# Tuning a nanobody against an NADP-dependent oxidoreductase

The target is an NADP-dependent oxidoreductase domain-containing protein from Endopterygota.

Target sequence: MSPQTVKLNNGLEIPIFGLGTWKSNPGEVTQAVEDAIDAGYRHIDCAFIYQNEKEIGVALAKKFKEGKIKREDIFVTSKLWNAFHSPHLVEGALRQSLQNLGLDYLDLYLIHWPIGFKEGGELFPIDADGKMQFSNVDYVDTWRAMEKLVQQGLVKSIGLSNFNKRQIEDILKVAKFPLP

Starting nanobody, numbered sequentially along the chain: QVQLVESGGGLVQAGGSLRLSCAASGRTDDIFYMGWFRQAQGKEREFVATIFYLFDFPYYTNSVKGRFTISRDDATNTVYLQMNSLKPEDTAIYYCAAYVLRGSNFKRPSDQERYWGQGTQVTVSS

Computed backbone of the complex, before any changes:
Amino acid sequence: MSPQTVKLNNGLEIPIFGLGTWKSNPGEVTQAVEDAIDAGYRHIDCAFIYQNEKEIGVALAKKFKEGKIKREDIFVTSKLWNAFHSPHLVEGALRQSLQNLGLDYLDLYLIHWPIGFKEGGELFPIDADGKMQFSNVDYVDTWRAMEKLVQQGLVKSIGLSNFNKRQIEDILKVAKFPLP
Amino acid sequence: QVQLVESGGGLVQAGGSLRLSCAASGRTDDIFYMGWFRQAQGKEREFVATIFYLFDFPYYTNSVKGRFTISRDDATNTVYLQMNSLKPEDTAIYYCAAYVLRGSNFKRPSDQERYWGQGTQVTVSS
């Protein structure tokens, strides 16, 4: 019986059944990932901002050690957080997610939101008046930095999350790689 | 556009508790975060607490940390402020605010649209 997948524009196949890890507590997500892999899930949908990537990494490492799955058998996604949109920060943010997950590469790395937050401090940079502090970094420049990660072999594919139609069209005008 | 309706204000003894509610209606799809402000007589409106819709991430001004809790109901676009251990200096009109990011202009902080409710009075007696 063949696993069900969907093909990306670059020929990469994504398993249809994946585990989302949003709102999963760190103390619970390790077990949830282990159980999902045992149940046949082959896509883990992560993000740096969920603050649970280390715990997901523990589950992945355990399943690899058990021999249940190999790295190539599981599709792992993560997402670049809003405070890291400057091109010079993108590789470091990716490498931090890789270190947390215990992986050498991601299958898919997404820009989490089109909006950049103020850099160099808190992940949610809120001023004394309760107002979110944004950066003026253009997500097109962020995208170009994401494309370099593909060229470096750190990620197999890149994409967008929470972009509207116009924002996607902006990326399409400059993209060197097809969007998923 | 976005309309905000606060409720739950009133008179309470020092040390007591109140729970404020703020229901958002209208074009709520674009709300990025909501928060509470307060304005004591003779003072400028000041920030109290905020919560981001996506992650239920709360943020508080220092004077209310540990006493106030902001939360939200995912299904109803309603934000709550649970106020415990109230002090006379918490007396103020409390305003709900919603912050909206519209169009393709997420890149500019000055393009946040802020909507206010009408306010609800909280009075803490000694």

All structures and shifts in binding described here are computed, not measured.

## 1. K107R + S110P

With K107R + S110P, the binder is predicted to outperform the starting design. In CDR3, Lys107 already forms a salt bridge with the target's Asp138 and lies against Tyr139. Arginine keeps both, and its broader charged tip also pairs with Asp170 on a target helix. Ser110 has no lasting contact, whereas proline rests on the target's Phe134 and may stiffen CDR3. Either change could be responsible, and both go into the working design, the base for each new candidate.

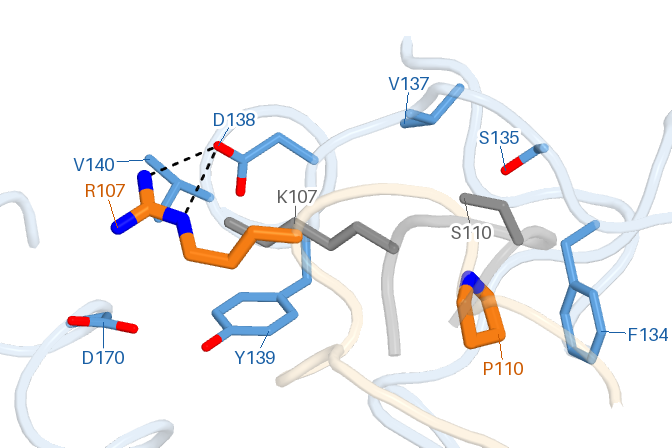
K107R + S110P near the target's Phe134, Asp138, Tyr139 and Asp170, with old side chains gray, new ones orange and target residues blue. Each close-up shows one of several predicted models, with close polar atoms joined by dashes; some don't hold up in repeat predictions, and the text doesn't count them.

## 2. F106H + Q112Y

F106H + Q112Y likely disfavors complex formation by a wide margin. Phe106 in CDR3 covers the target's nonpolar Pro114 and Ile115, but histidine leaves them for Tyr139, Arg166 and a hydrogen bond to Asp170. Tyr112 keeps the glutamine's contacts with the target's Lys131 and Phe134 while losing its hydrogen bond to the Met132 backbone. Both losses could matter, and neither change is kept.

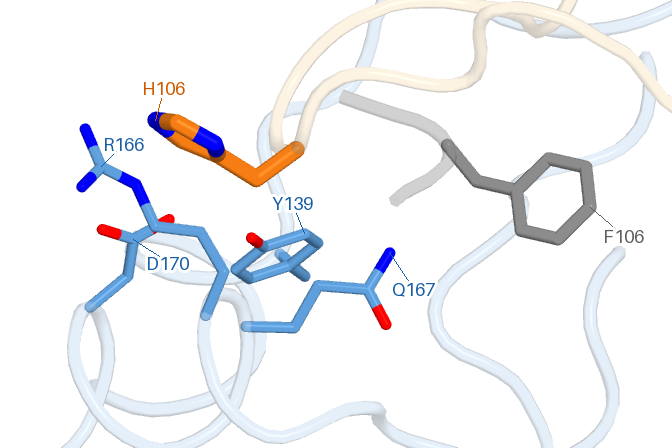
F106H near the target's Tyr139, Arg166 and Asp170, with the old binder laid onto the new pose.

## 3. T50R + R107N

Following T50R + R107N, the binder is expected to bind much more weakly. Arg50 in CDR2 leans on the target's Ile126, which threonine only grazes. Asn107, however, is short and neutral, and the salt bridges to the target's Asp138 and Asp170 disappear. That is a plausible cause, though the bulkier Arg50 may contribute. The pair is dropped.

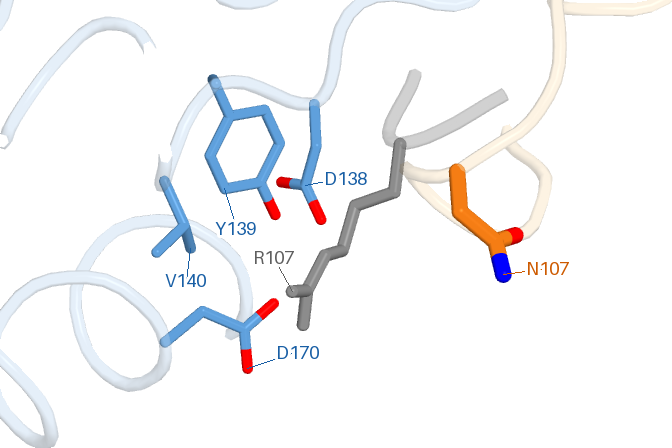
R107N beside the target's Asp138, Tyr139 and Asp170.

## 4. R114Y

In the R114Y variant, the modelled interaction is weakened. The binder's Arg114, in CDR3, holds the target's Asp129 through a salt bridge and a hydrogen bond to its backbone. Tyrosine gives these up and settles against Lys131. This acidic spot on the target loop seems to suit a positive charge, so arginine stays.

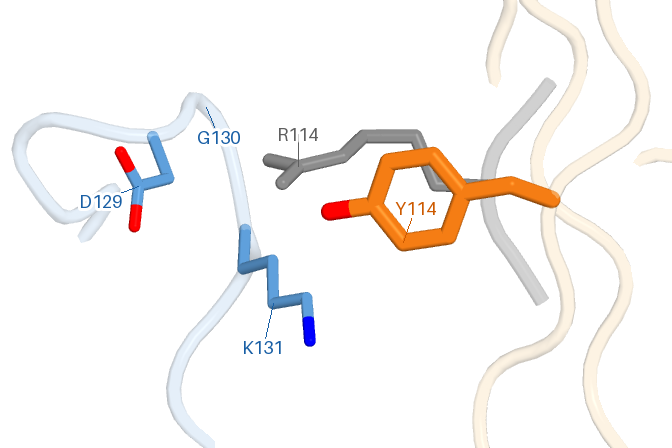
R114Y beside the target's Asp129, Gly130 and Lys131.

## 5. Y59W

For Y59W, the model expects binding to hold. Tyr59 in CDR2 hydrogen-bonds to the target's Glu122 and touches Phe124. Tryptophan instead lays its larger ring against Glu122 and Ile126. The trade appears roughly even, and the working design keeps tyrosine.

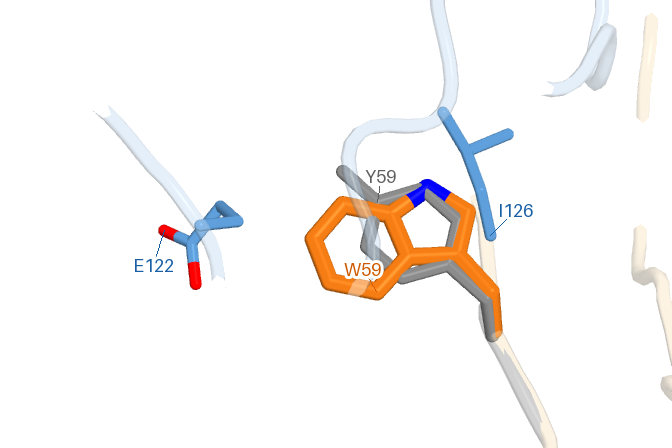
Y59W near the target's Glu122 and Ile126, with the old binder laid onto the new pose.

## 6. N105D

With N105D, the binder is predicted to perform like the working design. Asn105 in CDR3 makes a backbone hydrogen bond with the target's Gln167, while aspartate only brushes Gln167 and Tyr139. That bond looks dispensable, perhaps because the binder's Phe106 picks up contact with Tyr139. The change is not adopted.

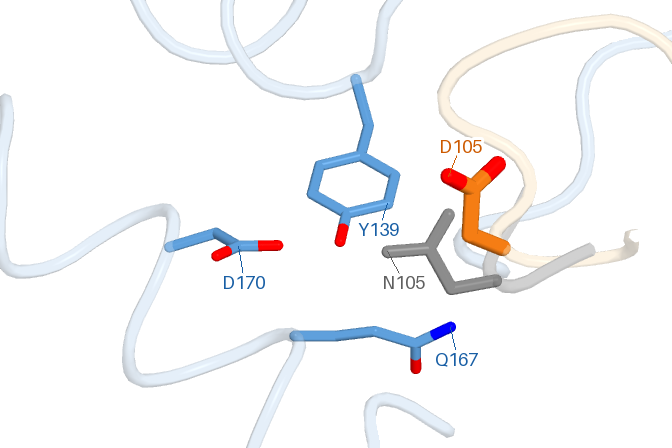
N105D near the target's Tyr139, Gln167 and Asp170.

## 7. F52W + F55R

F52W + F55R likely disfavors complex formation. Both positions are in CDR2. Phe52 contacts the target's Phe124 and Met132, and tryptophan trades Met132 for Trp113, Ile115 and Phe117. Phe55 nestles among the target's Trp81, Trp113 and Phe124, with a backbone hydrogen bond to Trp22, whereas arginine merely skims Trp113, Ser161 and Asn162. Arginine may fit this aromatic pocket poorly, or Trp52 may be too large. Both phenylalanines stay.

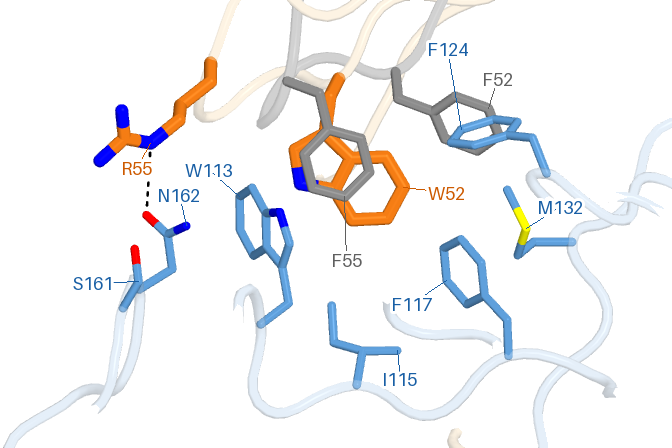
F52W + F55R among the target's Trp113, Ile115, Phe117, Phe124, Met132 and Asn162.

## 8. Y33W + P110I

Following Y33W + P110I, predicted binding is far weaker. Tyr33 in CDR1 lies against the target's Met132 and hydrogen-bonds to its backbone. Tryptophan loses the bond and makes only glancing contact. Ile110 still reaches the target's Phe134, but lacks proline's backbone constraint, and the binder's Asn105 and Pro109 lose their partners. A poorly fitting ring, a looser CDR3 or both could be at fault. The pair is set aside.

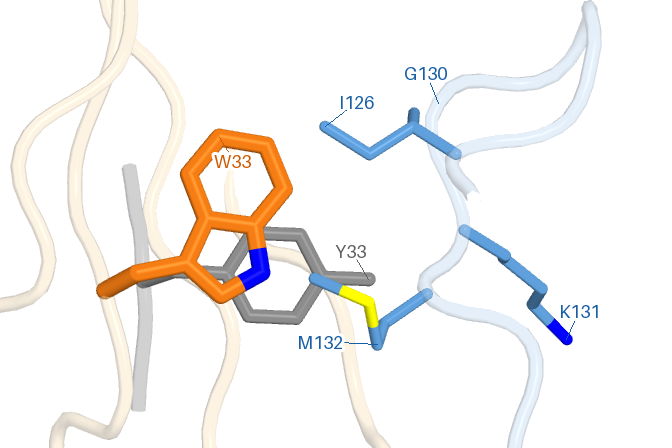
Y33W near the target's Gly130, Lys131 and Met132.

## 9. F55P

In the F55P variant, the computed interaction is preserved. Proline loses the backbone hydrogen bond to the target's Trp22 and the contacts with Trp113 and Phe124. It keeps Trp81 and fits against Trp22, Ile49 and Tyr50. The pocket evidently does not demand an aromatic ring, but with no clear gain, Phe55 stays.

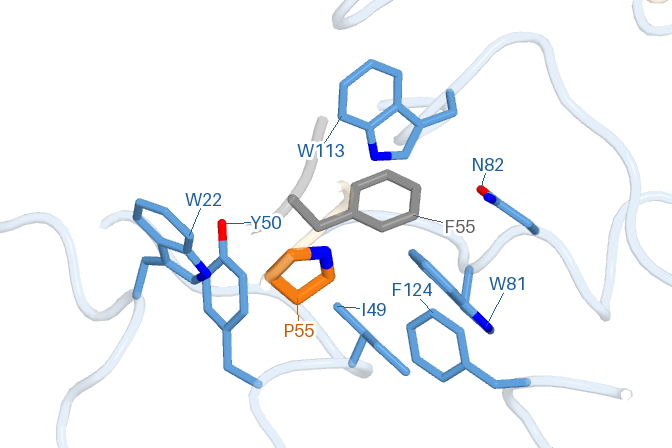
F55P among the target's Trp22, Ile49, Tyr50 and Trp81.

## 10. D56M + Q112L

For D56M + Q112L, the model expects binding to stay about level. Methionine in CDR2 forfeits Asp56's salt bridge with the target's Lys23 and only just reaches Trp22. Leu112 loses the hydrogen bond to the target's Met132 backbone but lies against Lys131, Met132 and Phe134. Neither polar link seems essential, although the new nonpolar contact may mask a cost. Neither change is carried forward.

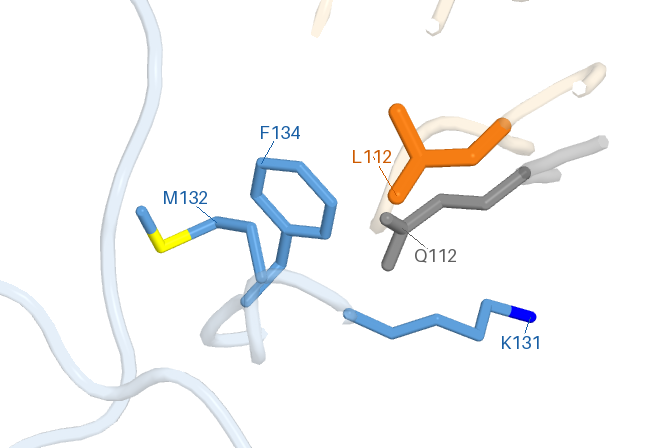
Q112L against the target's Lys131, Met132 and Phe134.

## 11. F106I

With F106I, the binder is predicted to underperform the working design. Isoleucine keeps the target's Pro114 and Ile115 and adds Tyr139 and Gln167, so its own contacts do not explain the decline. Next door, the binder's Asn105 loses its bond to Gln167 and Arg107 lies less snugly against Asp170. The flat ring may seat this stretch of CDR3 better than a branched side chain, and it stays.

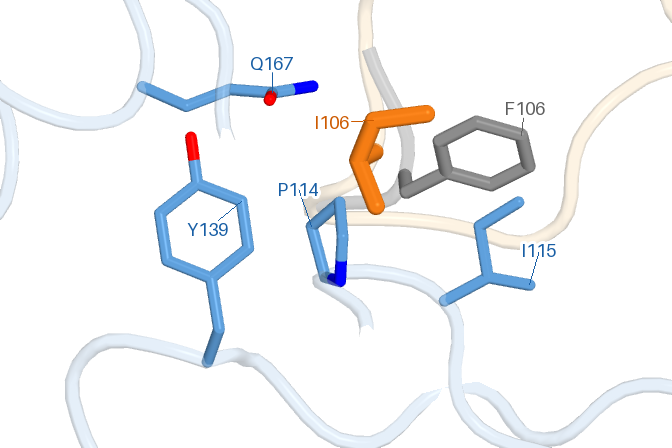
F106I near the target's Pro114, Ile115, Tyr139 and Gln167.

## 12. L54M

L54M likely leaves complex formation unaffected. Leucine and methionine both rest on the target's Trp113 from this CDR2 position. They are similarly sized and nonpolar, which probably makes them interchangeable here. The working design retains leucine.

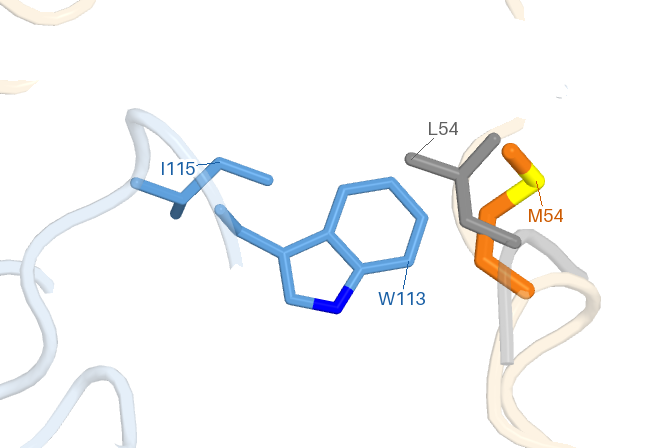
L54M beside the target's Trp113 and Ile115.

## 13. F55D + Y59R

Following F55D + Y59R, the binder is expected to bind about as strongly as before. Asp55 makes only faint contact with the aromatic pocket that phenylalanine occupies. Arg59 replaces tyrosine's hydrogen bond to the target's Glu122 with a salt bridge, bonds to the Phe124 backbone and touches Ile126. A gain at 59 may offset a loss at 55, or both may matter little. The pair is not kept.

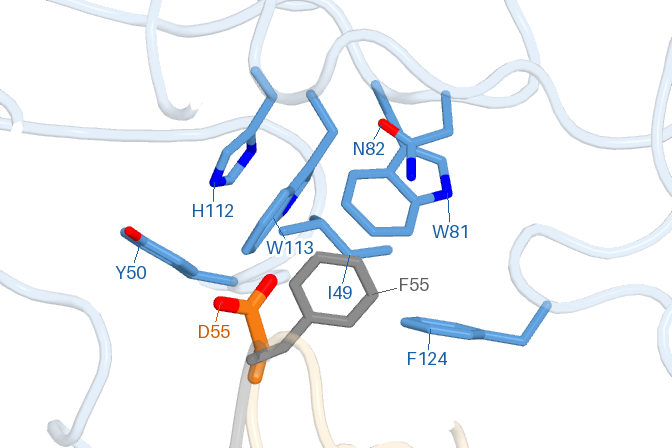
F55D near the target's Ile49, Tyr50, Trp81, His112 and Trp113.

## 14. Y33K + Y59W

In the Y33K + Y59W variant, the modelled interaction is maintained. Lys33 lets go of the target's Met132 and hydrogen-bonds to the Gly130 backbone instead. Trp59 again swaps the bond to the target's Glu122 for contact with Ile126. Since Y59W alone is about neutral, position 33 seems to accept another donor that reaches this loop's backbone. The working design is unchanged.

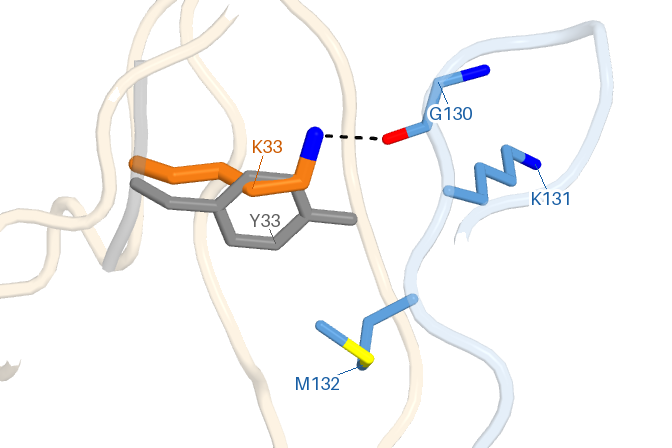
Y33K beside the target's Gly130, Lys131 and Met132.

## 15. P110R

For P110R, the model expects binding to fall. Proline sits against the target's Phe134, but arginine finds no stable partner, and the binder's Arg107 fits less closely against Asp170. Proline probably supplies both a nonpolar contact and a useful loop shape, so it remains.

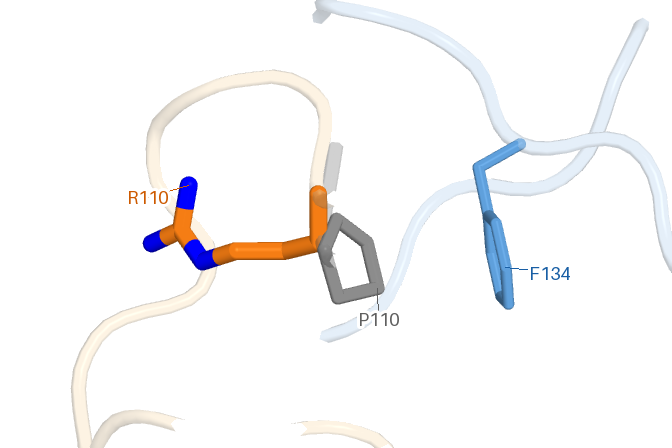
P110R near the target's Phe134.

## 16. R114W

With R114W, the binder is predicted to fall far short of the working design. Like tyrosine before it, tryptophan abandons the target's Asp129, this time for Gly130 and Lys131. The binder's Tyr33 also shifts its hydrogen bond from Met132 to Gly130 and loses its hold on Met132. The missing charge likely hurts both aromatic variants, and this wider disturbance may explain the steeper drop. Arg114 stays.

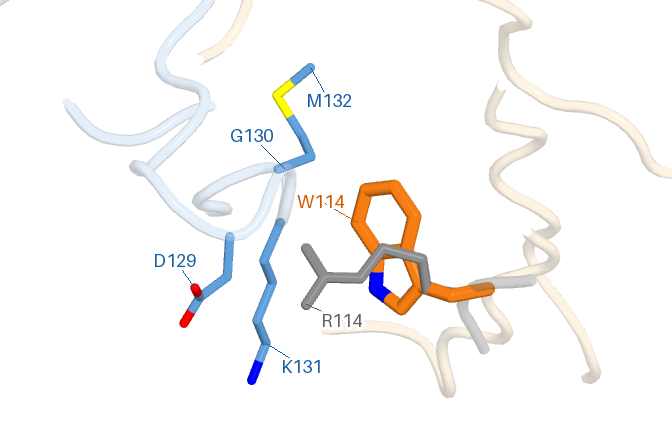
R114W near the target's Asp129, Gly130, Lys131 and Met132.

## 17. F57L + F106H

F57L + F106H likely works against complex formation. Leu57 in CDR2 keeps phenylalanine's contact with the target's Phe124 and adds Ile49. His106 again leaves Pro114 and Ile115, now just brushing the target's Tyr139, Arg166 and Gln167, and the binder's Arg107 loses its salt bridge to Asp170. Histidine is the likelier cause given the other results at 106, though it is not isolated. Both changes are dropped.

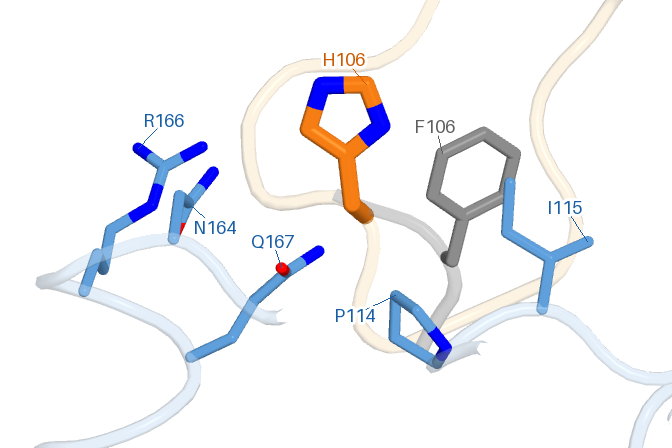
F106H near the target's Pro114, Ile115, Arg166 and Gln167.

## 18. F55Y

Following F55Y, the binder is expected to bind more strongly. Tyrosine keeps the target's Trp81 and Trp113, gives up Phe124 and the backbone bond to Trp22, and fits against Trp22, Ile49, Tyr50 and His112. It also hydrogen-bonds to His112 and Trp113. No other residue tried here combines close packing with bonds to those partners, which probably explains the gain. The change is kept.

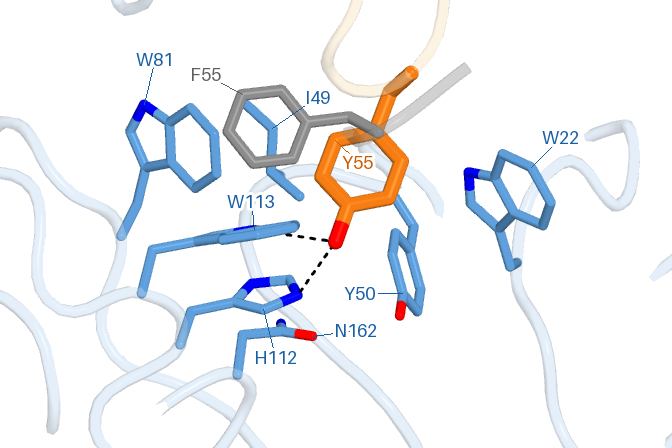
F55Y among the target's Trp22, Ile49, Tyr50, Trp81, His112 and Trp113.

## The finished design

The best design carries F55Y + K107R + S110P. It is predicted to be far better than the start, with moderate confidence in the modelled interface.

Final sequence: QVQLVESGGGLVQAGGSLRLSCAASGRTDDIFYMGWFRQAQGKEREFVATIFYLYDFPYYTNSVKGRFTISRDDATNTVYLQMNSLKPEDTAIYYCAAYVLRGSNFRRPPDQERYWGQGTQVTVSS

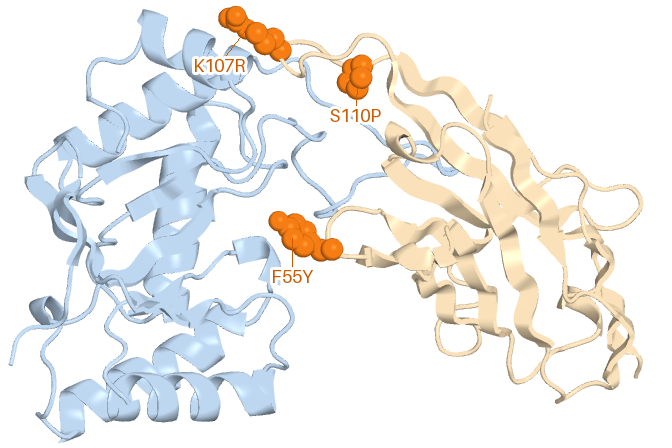
The final complex, with the target pale blue, the binder pale orange and side chains that differ from the start as orange spheres.

## What this target wants

The predictions favor tyrosine at binder position 55, filling the target's aromatic pocket and bonding to His112 and Trp113. In CDR3, they favor phenylalanine at 106 over the target's Pro114 and Ile115, arginine at 107 between Asp138 and Asp170, and proline at 110 against Phe134. The evidence for Arg107 comes only from paired changes. Arginine at 114 also beats both aromatics tried, although its link to the target's Asp129 is not among the final model's contacts.

Around these, the binder's Phe32, Phe52 and Phe57 cover nonpolar target loop residues, and Tyr33 bonds to the Met132 backbone. Positions 54, 59 and 105 tolerate the single changes tried.

The predictions argue against aromatics at 114, isoleucine at 106 and arginine at 110. They also caution against histidine at 106, and against the pairs T50R + R107N, F52W + F55R and Y33W + P110I. Added contact is not enough by itself: the favored side chains match their patch of the target while leaving their neighbors' key interactions in place.